Client: How does a binder grip a helical surface that mixes greasy side chains with polar and charged ones?

My target is a TetR/AcrR family transcriptional regulator from Bacillota: MRYLMNQTEKSKITHNELLKAAHSLFIEQGFNHTTITDIVTRAGYSTGIFYKHYKTKTDILVELWTNYIESSCLKSIVRIQETNATLEETLSSILISVKKFRDNPIYKYYAEALIENDINDSTPPATRAFQKTLVYILRKENPSASEIRLNTYASAIHSIINAVAESNYSNLDYDFDETTTLEILISIVKEI

My starting design is a 94-residue minibinder: DIEDFIESDPGNAADALLELMDELADARRRGDRRRVRRVKFLLFRLLLFMFRRLRDIARRGDDDDGDDEEIESLYRFFKNFNVRFQVVEALSPD

A model of the two together, with the target as the first chain:
Amino acid sequence: MRYLMNQTEKSKITHNELLKAAHSLFIEQGFNHTTITDIVTRAGYSTGIFYKHYKTKTDILVELWTNYIESSCLKSIVRIQETNATLEETLSSILISVKKFRDNPIYKYYAEALIENDINDSTPPATRAFQKTLVYILRKENPSASEIRLNTYASAIHSIINAVAESNYSNLDYDFDETTTLEILISIVKEI
Amino acid sequence: DIEDFIESDPGNAADALLELMDELADARRRGDRRRVRRVKFLLFRLLLFMFRRLRDIARRGDDDDGDDEEIESLYRFFKNFNVRFQVVEALSPD
Repeated sequence: MRYLMNQTEKSKITHNELLKAAHSLFIEQGFNHTTITDIVTRAGYSTGIFYKHYKTKTDILVELWTNYIESSCLKSIVRIQETNATLEETLSSILISVKKFRDNPIYKYYAEALIENDINDSTPPATRAFQKTLVYILRKENPSASEIRLNTYASAIHSIINAVAESNYSNLDYDFDETTTLEILISIVKEI
Repeated sequence: DIEDFIESDPGNAADALLELMDELADARRRGDRRRVRRVKFLLFRLLLFMFRRLRDIARRGDDDDGDDEEIESLYRFFKNFNVRFQVVEALSPD
């Protein structure tokens, strides 16, 4: 038991050190200019150790992004529970967070990796984490709604937030602002 | 018109999504900012139209078997939108 726990603990430490080294290198020199050798050298391990944890550096990238989104989602849920935030305050905070996700330097590398993996039936882990947060909010407002209805509305709200986060710099007739978006989102949540 | 096209067949929404996402990707690669803005507006109209279908279902109640099939179709639409939109938005010419 002790020997197995120590090996599992050592493996988790190695895994996290590979993640931290990769994250730093992606920021410092970019994803394309970072090799597996760079990562293991920075972390203090061999290439053989890398392949025990990952098949490719893209797998690290996906995990980095997933961890970032999951952390943001946990933070939002904790805030909701601690502050009794209104629906308006909650949705406003989510819109702000989604805009900030695009400022994270890892975002564009992650988005490019999604292109390479083709669209399929599996929902990416980061997307699942974000949609579970939206389901949590929707269920509080609509306790009797079915799971499929909650998931569908969560996906719809996610789509609107994404479109607005990319479109909020406008001076033409076809644009909309954050205030109008928030009113639309509140209306959607209340009509489930 | 795209809204009329979508209304005639639920599968048309999926086709419209794919077509608009391809158009957005092309516009972004070419740096055509006017076309990017126009296509994003059409995607938003598509989203609002699909959301109105959800609201119509909610107002009717849950006793129609067709509602489950339509809800499942709408879920797949929004899921695909989220994944594809994120991908296309990464294609920025710098």

Consultant: It must cover the nonpolar patches while finding partners for the polar groups it buries. Nothing here has been made or assayed; structures and binding outcomes alike are computed. Each step edits the binder and is compared with the current lead.

Client: I'm considering Ile71 to Leu, in helix 4. Does it bind better or worse than the start?

Consultant: Better, by prediction, so it becomes the current lead. Leucine keeps isoleucine's contacts with the target's Ile148 and Thr152, adds Arg149 and gains a backbone hydrogen bond to Thr152. Branching farther from the backbone may seat it more comfortably.

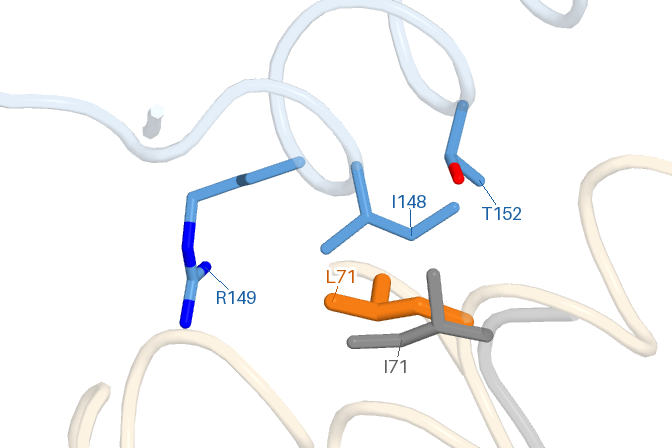
Ile71 to Leu beside Ile148, Arg149 and Thr152, with the old side chain gray, the new orange and target residues blue. Only one of the repeated predictions is pictured each time, with dashes for its possible hydrogen bonds; the text counts only contacts that most of the models share.

Client: Would binding be better or worse after Glu72 to Asp?

Consultant: It is predicted to be similar, and the lead stands. Either acid only grazes the target's Ile148, so length probably matters little.

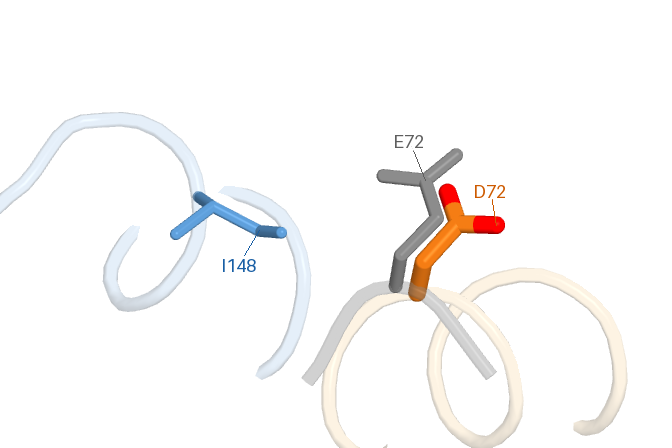
Glu72 to Asp near the target's Ile148.

Client: Evaluate Val83 to Ile with Glu89 to Arg.

Consultant: Predicted affinity increases, and both helix 4 edits carry forward. Position 83 moves from the target's Asn120 to Pro124. Arginine removes a like-charge pairing with the target's Glu166, though it introduces one with Arg102, and the binder's Lys40 now forms a salt bridge with Glu166. Charge relief is plausible, but neither edit is isolated.

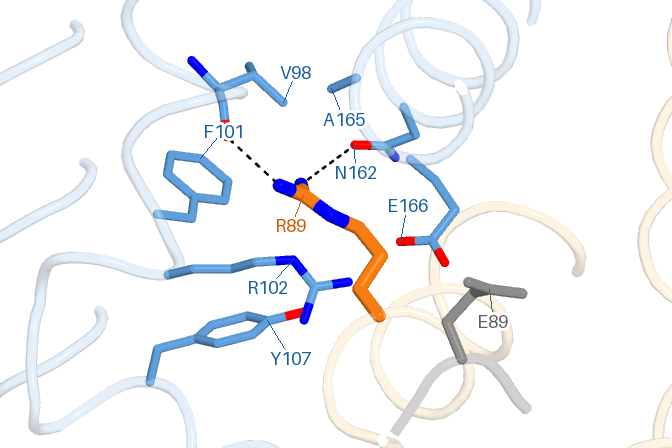
Glu89 to Arg among the target's Phe101, Arg102, Asn162 and Glu166.

Client: Does Phe51 to Leu with Leu71 to Val impair binding?

Consultant: Yes, in the model, so both are dropped. Leu51, in helix 3, still meets the target's Ala156, Ile160 and Ile188, and Val71 retains Ile148 and Thr152. Smaller side chains may fill these spaces less fully, though the contacts don't settle it.

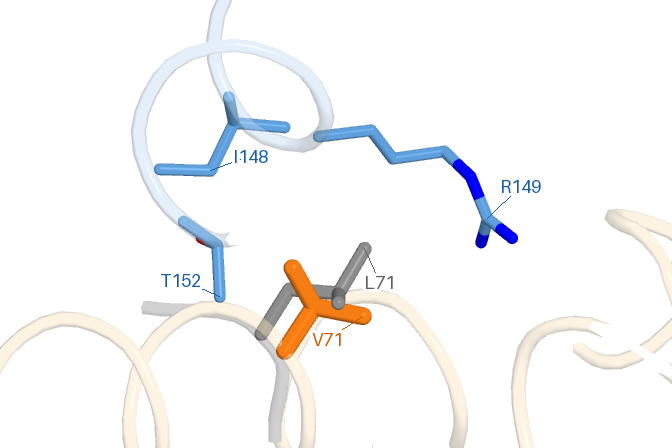
Leu71 to Val beside the target's Ile148, Arg149 and Thr152.

Client: Would Arg28 to Tyr with Arg84 to Gln bind weaker or stronger?

Consultant: Stronger, the prediction says, making this the current lead. Arg28, in helix 2, only brushed the target's Glu166, and neither replacement holds a lasting contact. The binder's Lys40 trades its Glu166 salt bridge for a backbone hydrogen bond, but the gain has no clear explanation.

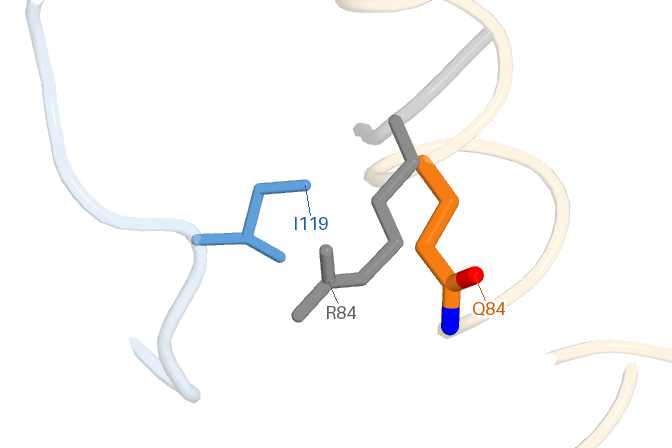
Arg84 to Gln near the target's Ile119.

Client: Is Lys79 to Asn a gain or a loss?

Consultant: A predicted wash, and it isn't kept. Lysine hardly reached the target, whereas asparagine hydrogen-bonds to its Thr123, Gln131 and Ser155. The binder's Lys40 and Arg89 lose hydrogen bonds, perhaps cancelling the benefit.

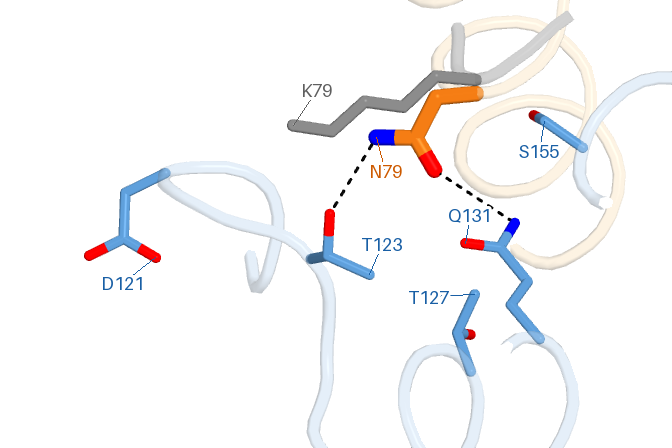
Lys79 to Asn near the target's Thr123, Gln131 and Ser155.

Client: Should I order Phe41 to Met with Leu47 to Phe, both in helix 3?

Consultant: Predicted binding drops sharply, so the lead stays. Position 41 shifts from the target's Leu172 to Tyr174. Phe47 meets Ser159 and Ile160 as leucine did, but the binder's Asn82 loses its backbone hydrogen bonds to Ser155 and Ser159. The ring may crowd that area, though either edit could be responsible.

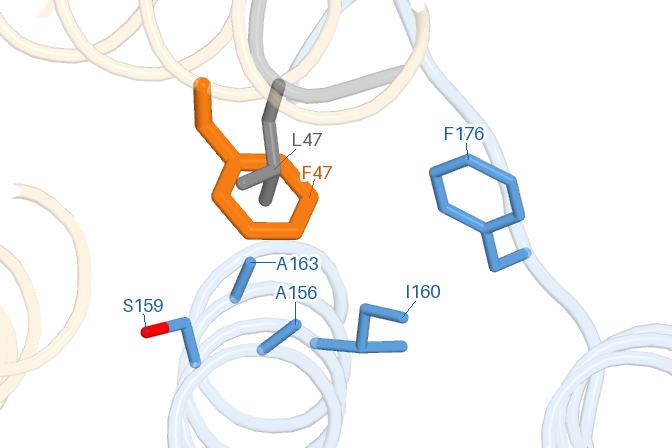
Leu47 to Phe against the target's Ser159 and Ile160.

Client: Better or worse after Tyr75 to Arg?

Consultant: Worse, by prediction, and it is set aside. Tyrosine, in helix 4, lies across the target's Asn151, Thr152 and Ser155; arginine loses Ser155. A flat ring probably covers these small polar residues better than a flexible, charged chain.

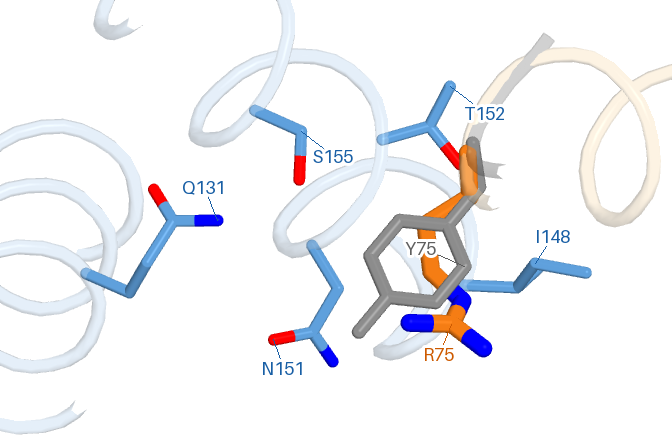
Tyr75 to Arg beside the target's Asn151, Thr152 and Ser155.

Client: How does Tyr75 to Glu with Asn82 to Ser affect affinity?

Consultant: Computed affinity decreases, so neither stays. Glu75 hydrogen-bonds to the target's Ser155 but gives up Asn151. Asn82 bonded to Ser155, Ser159 and Asn162; serine keeps only the bond to Ser159's backbone, apparently lacking the reach. Both edits could contribute.

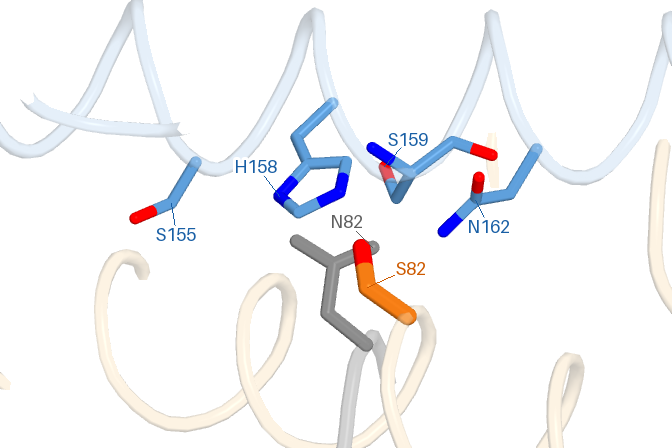
Asn82 to Ser near the target's Ser155, His158, Ser159 and Asn162.

Client: Does Ala58 to Leu with Phe81 to Trp hurt binding?

Consultant: Yes, severely in the model, and the lead is unchanged. Leu58 still touches the target's Tyr153, and Trp81 adds Ala163 to its Ser159 contact. However, the binder's Leu54 loses its backbone hydrogen bond to Tyr153. Extra bulk at either position may prevent close seating.

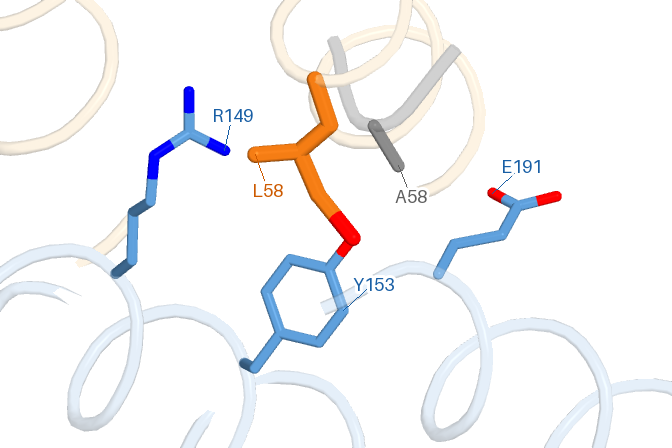
Ala58 to Leu near the target's Arg149, Tyr153 and Glu191.

Client: Weaker or stronger with Arg55 to Met and Asn82 to Trp?

Consultant: Much weaker, by prediction, so both are discarded. Met55 gains a contact with the target's Ile188. Trp82 reaches Thr127 and hydrogen-bonds to His158, but abandons the bonds to Ser155, Ser159 and Asn162. The added surface may not repay that loss.

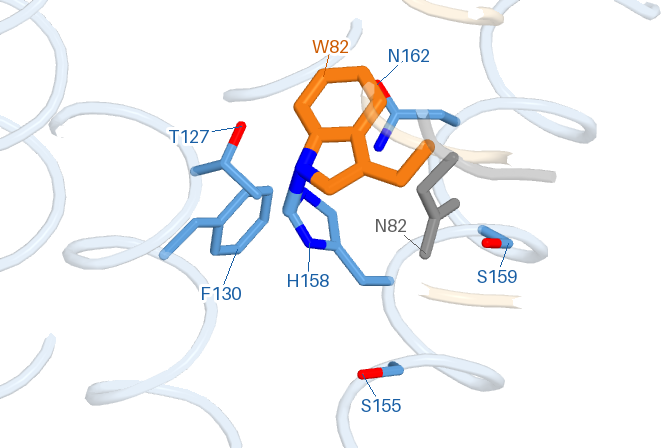
Asn82 to Trp among the target's Thr127, His158, Ser159 and Asn162.

Client: In your view, is Phe41 to Arg with Phe78 to Met a gain or a loss?

Consultant: A large predicted loss, and the lead holds. Arg41 leaves the target's Leu172 and only skims Asp173. Met78 keeps the contacts with Ser155, Ala156 and Ser159, yet the binder's Asn82 loses its backbone hydrogen bonds. Either ring may help position the helices.

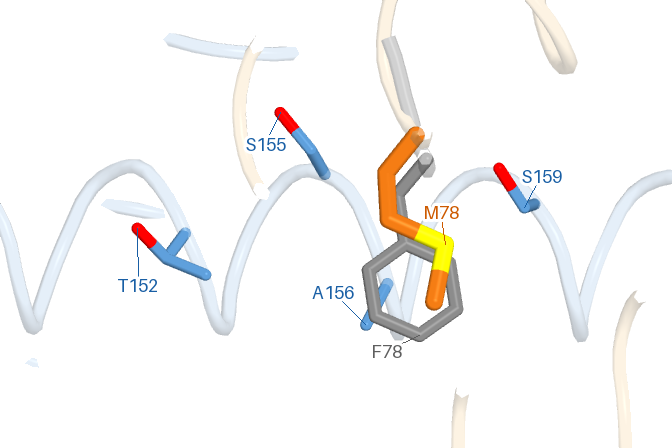
Phe78 to Met against the target's Ser155, Ala156 and Ser159.

Client: I'm weighing Asp62 to Glu, in a loop. Better or worse?

Consultant: About the same, by prediction, so Asp stays. Both acids make only glancing contact with the target's Arg149, and the longer one secures no salt bridge.

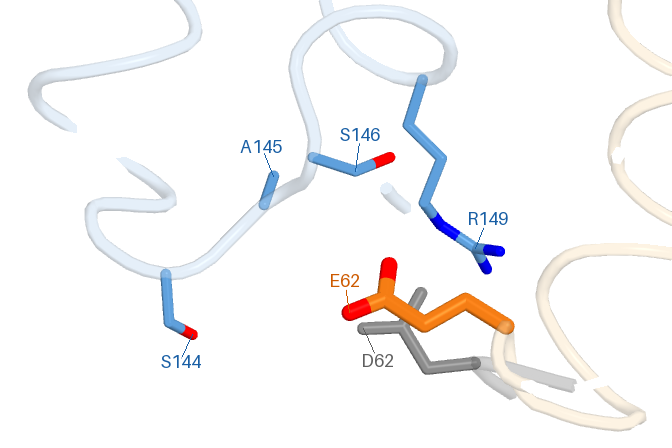
Asp62 to Glu near the target's Arg149.

Client: How would binding fare after Phe78 to Trp with Leu91 to Pro?

Consultant: Far worse in the model; neither is adopted. Trp78 stays against the target's Ser155 and Ala156 but loses the backbone hydrogen bond to Ser159. Pro91 gives up Ile115 and may disturb the end of helix 4. The blame can't be divided.

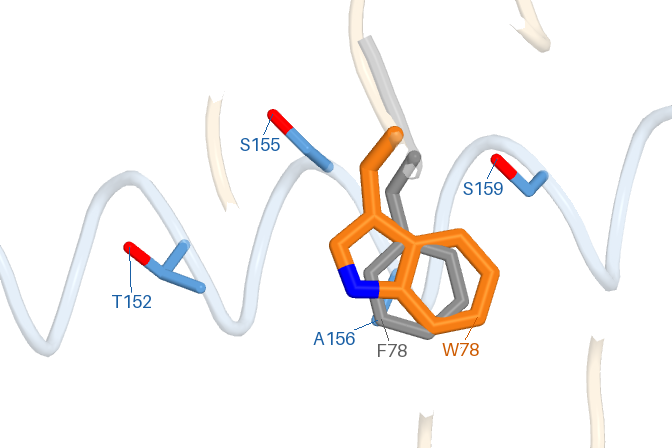
Phe78 to Trp against the target's Ser155, Ala156 and Ser159.

Client: Evaluate Asp94 to Asn, at the binder's tail.

Consultant: Predicted affinity increases, giving a new current lead. Surprisingly, the backbone hydrogen bond to the target's Arg102 fades to a faint touch. Meanwhile the binder's Leu48 gains Phe176, Ile83 gains Thr127 and Arg89 gains Phe101. Neutralizing this side chain may let the interface settle differently.

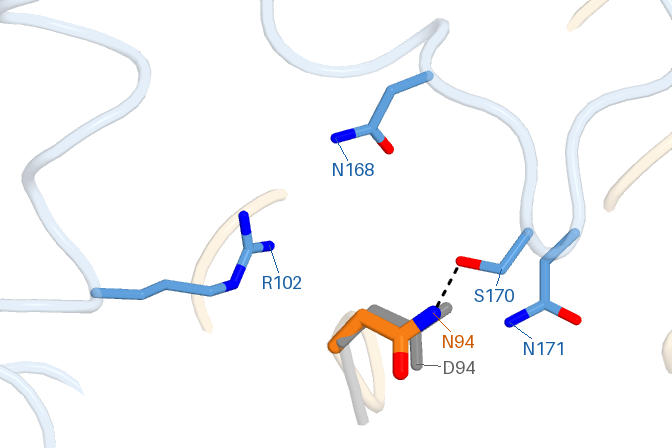
Asp94 to Asn near the target's Arg102.

Client: Does Arg37 to Lys with Asn82 to Gln impair binding?

Consultant: Yes, greatly, by prediction, so both are left out. Lys37, in helix 3, loses arginine's salt bridge with the target's Asp173. Gln82 bonds to His158 instead of Ser155, Ser159 and Asn162. Both edits preserve chemical type, suggesting that geometry matters at one or both positions.

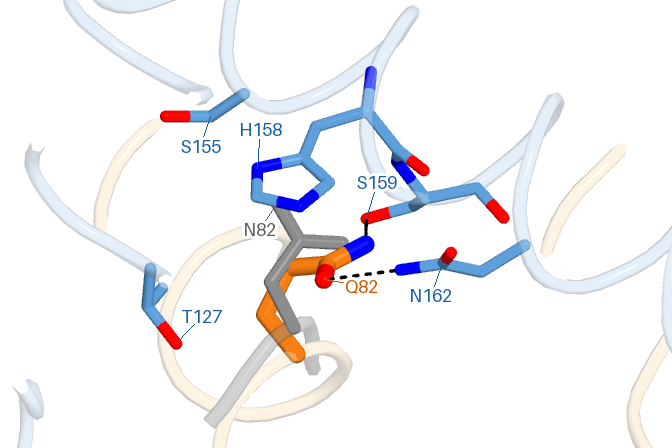
Asn82 to Gln among the target's Ser155, His158, Ser159 and Asn162.

Client: Would Val87 to Gln, in helix 4, be weaker or stronger?

Consultant: Much weaker in the model, so valine remains. Valine had no persistent contact in the lead; glutamine touches the target's Leu114 and Ile115 and bonds to Leu114's backbone. But the binder's Leu47, Ile83 and Gln86 lose contacts. A longer polar group against this greasy patch may displace the binder.

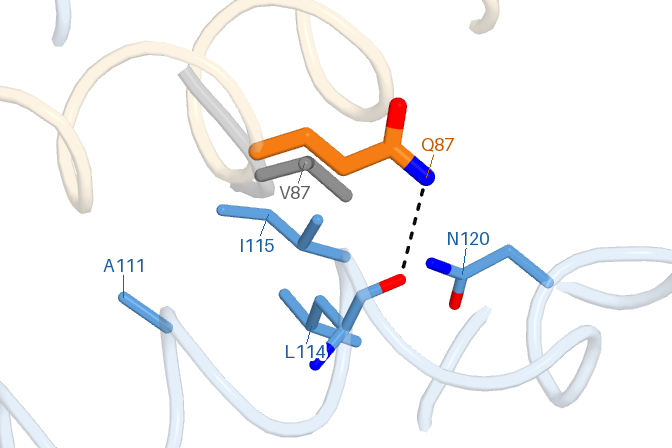
Val87 to Gln beside the target's Leu114 and Ile115.

Client: Is Tyr75 to Arg with Lys79 to Asn a gain or a loss?

Consultant: A predicted loss, and it isn't carried forward. Arg75 again loses the target's Ser155, while Asn79 touches Thr123 and bonds to Gln131. The earlier single edits point to the missing tyrosine as the likelier cause.

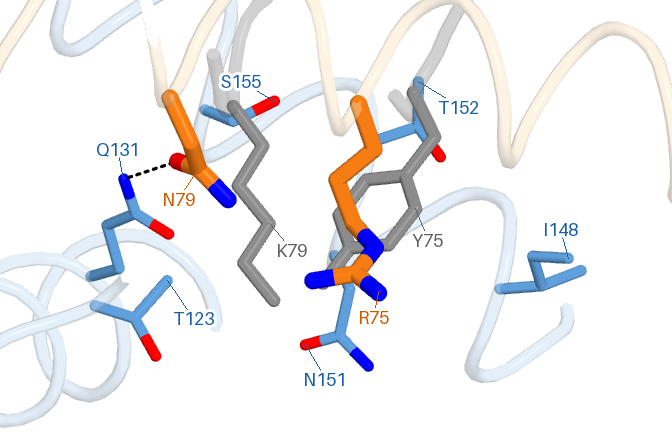
Tyr75 to Arg and Lys79 to Asn near the target's Thr123, Gln131, Thr152 and Ser155.

Client: Which design is best overall?

Consultant: The one combining Arg28 to Tyr, Ile71 to Leu, Val83 to Ile, Arg84 to Gln, Glu89 to Arg and Asp94 to Asn. It is predicted to bind far better than the start, with a confidently modelled interface.

Its sequence is: DIEDFIESDPGNAADALLELMDELADAYRRGDRRRVRRVKFLLFRLLLFMFRRLRDIARRGDDDDGDDEELESLYRFFKNFNIQFQVVRALSPN

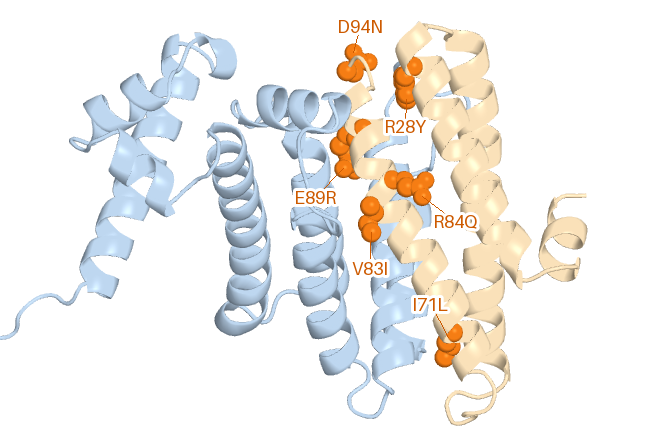
The final complex, with the target pale blue, the binder pale orange and side chains changed from the start as orange spheres.

Client: What does this target want from a binder?

Consultant: The predictions favor close-fitting nonpolar side chains from helices 3 and 4 along the target's helix from Ile148 to Glu166. That means leucine at binder positions 47, 54 and 71, phenylalanine at 51, 78 and 81, and tyrosine at 75. Toward the edges, the binder's Phe44 and Leu48 cover the target's Phe176, Ile83 meets Pro124, and Leu91 meets Ile115.

The favored polar contacts pair the binder's Asn82 with Ser155, Ser159 and Asn162, Arg37 with Asp173, and Arg89 with Glu166. A neutral side chain is preferred at 94.

The predictions discourage a charge at 75 and glutamine at 87. Less firmly, since those edits came in pairs, they discourage replacing Asn82 or Phe41, resizing the central nonpolar residues, and proline at 91. Extra contacts alone are no guide, as several designs gain them while predicted binding falls.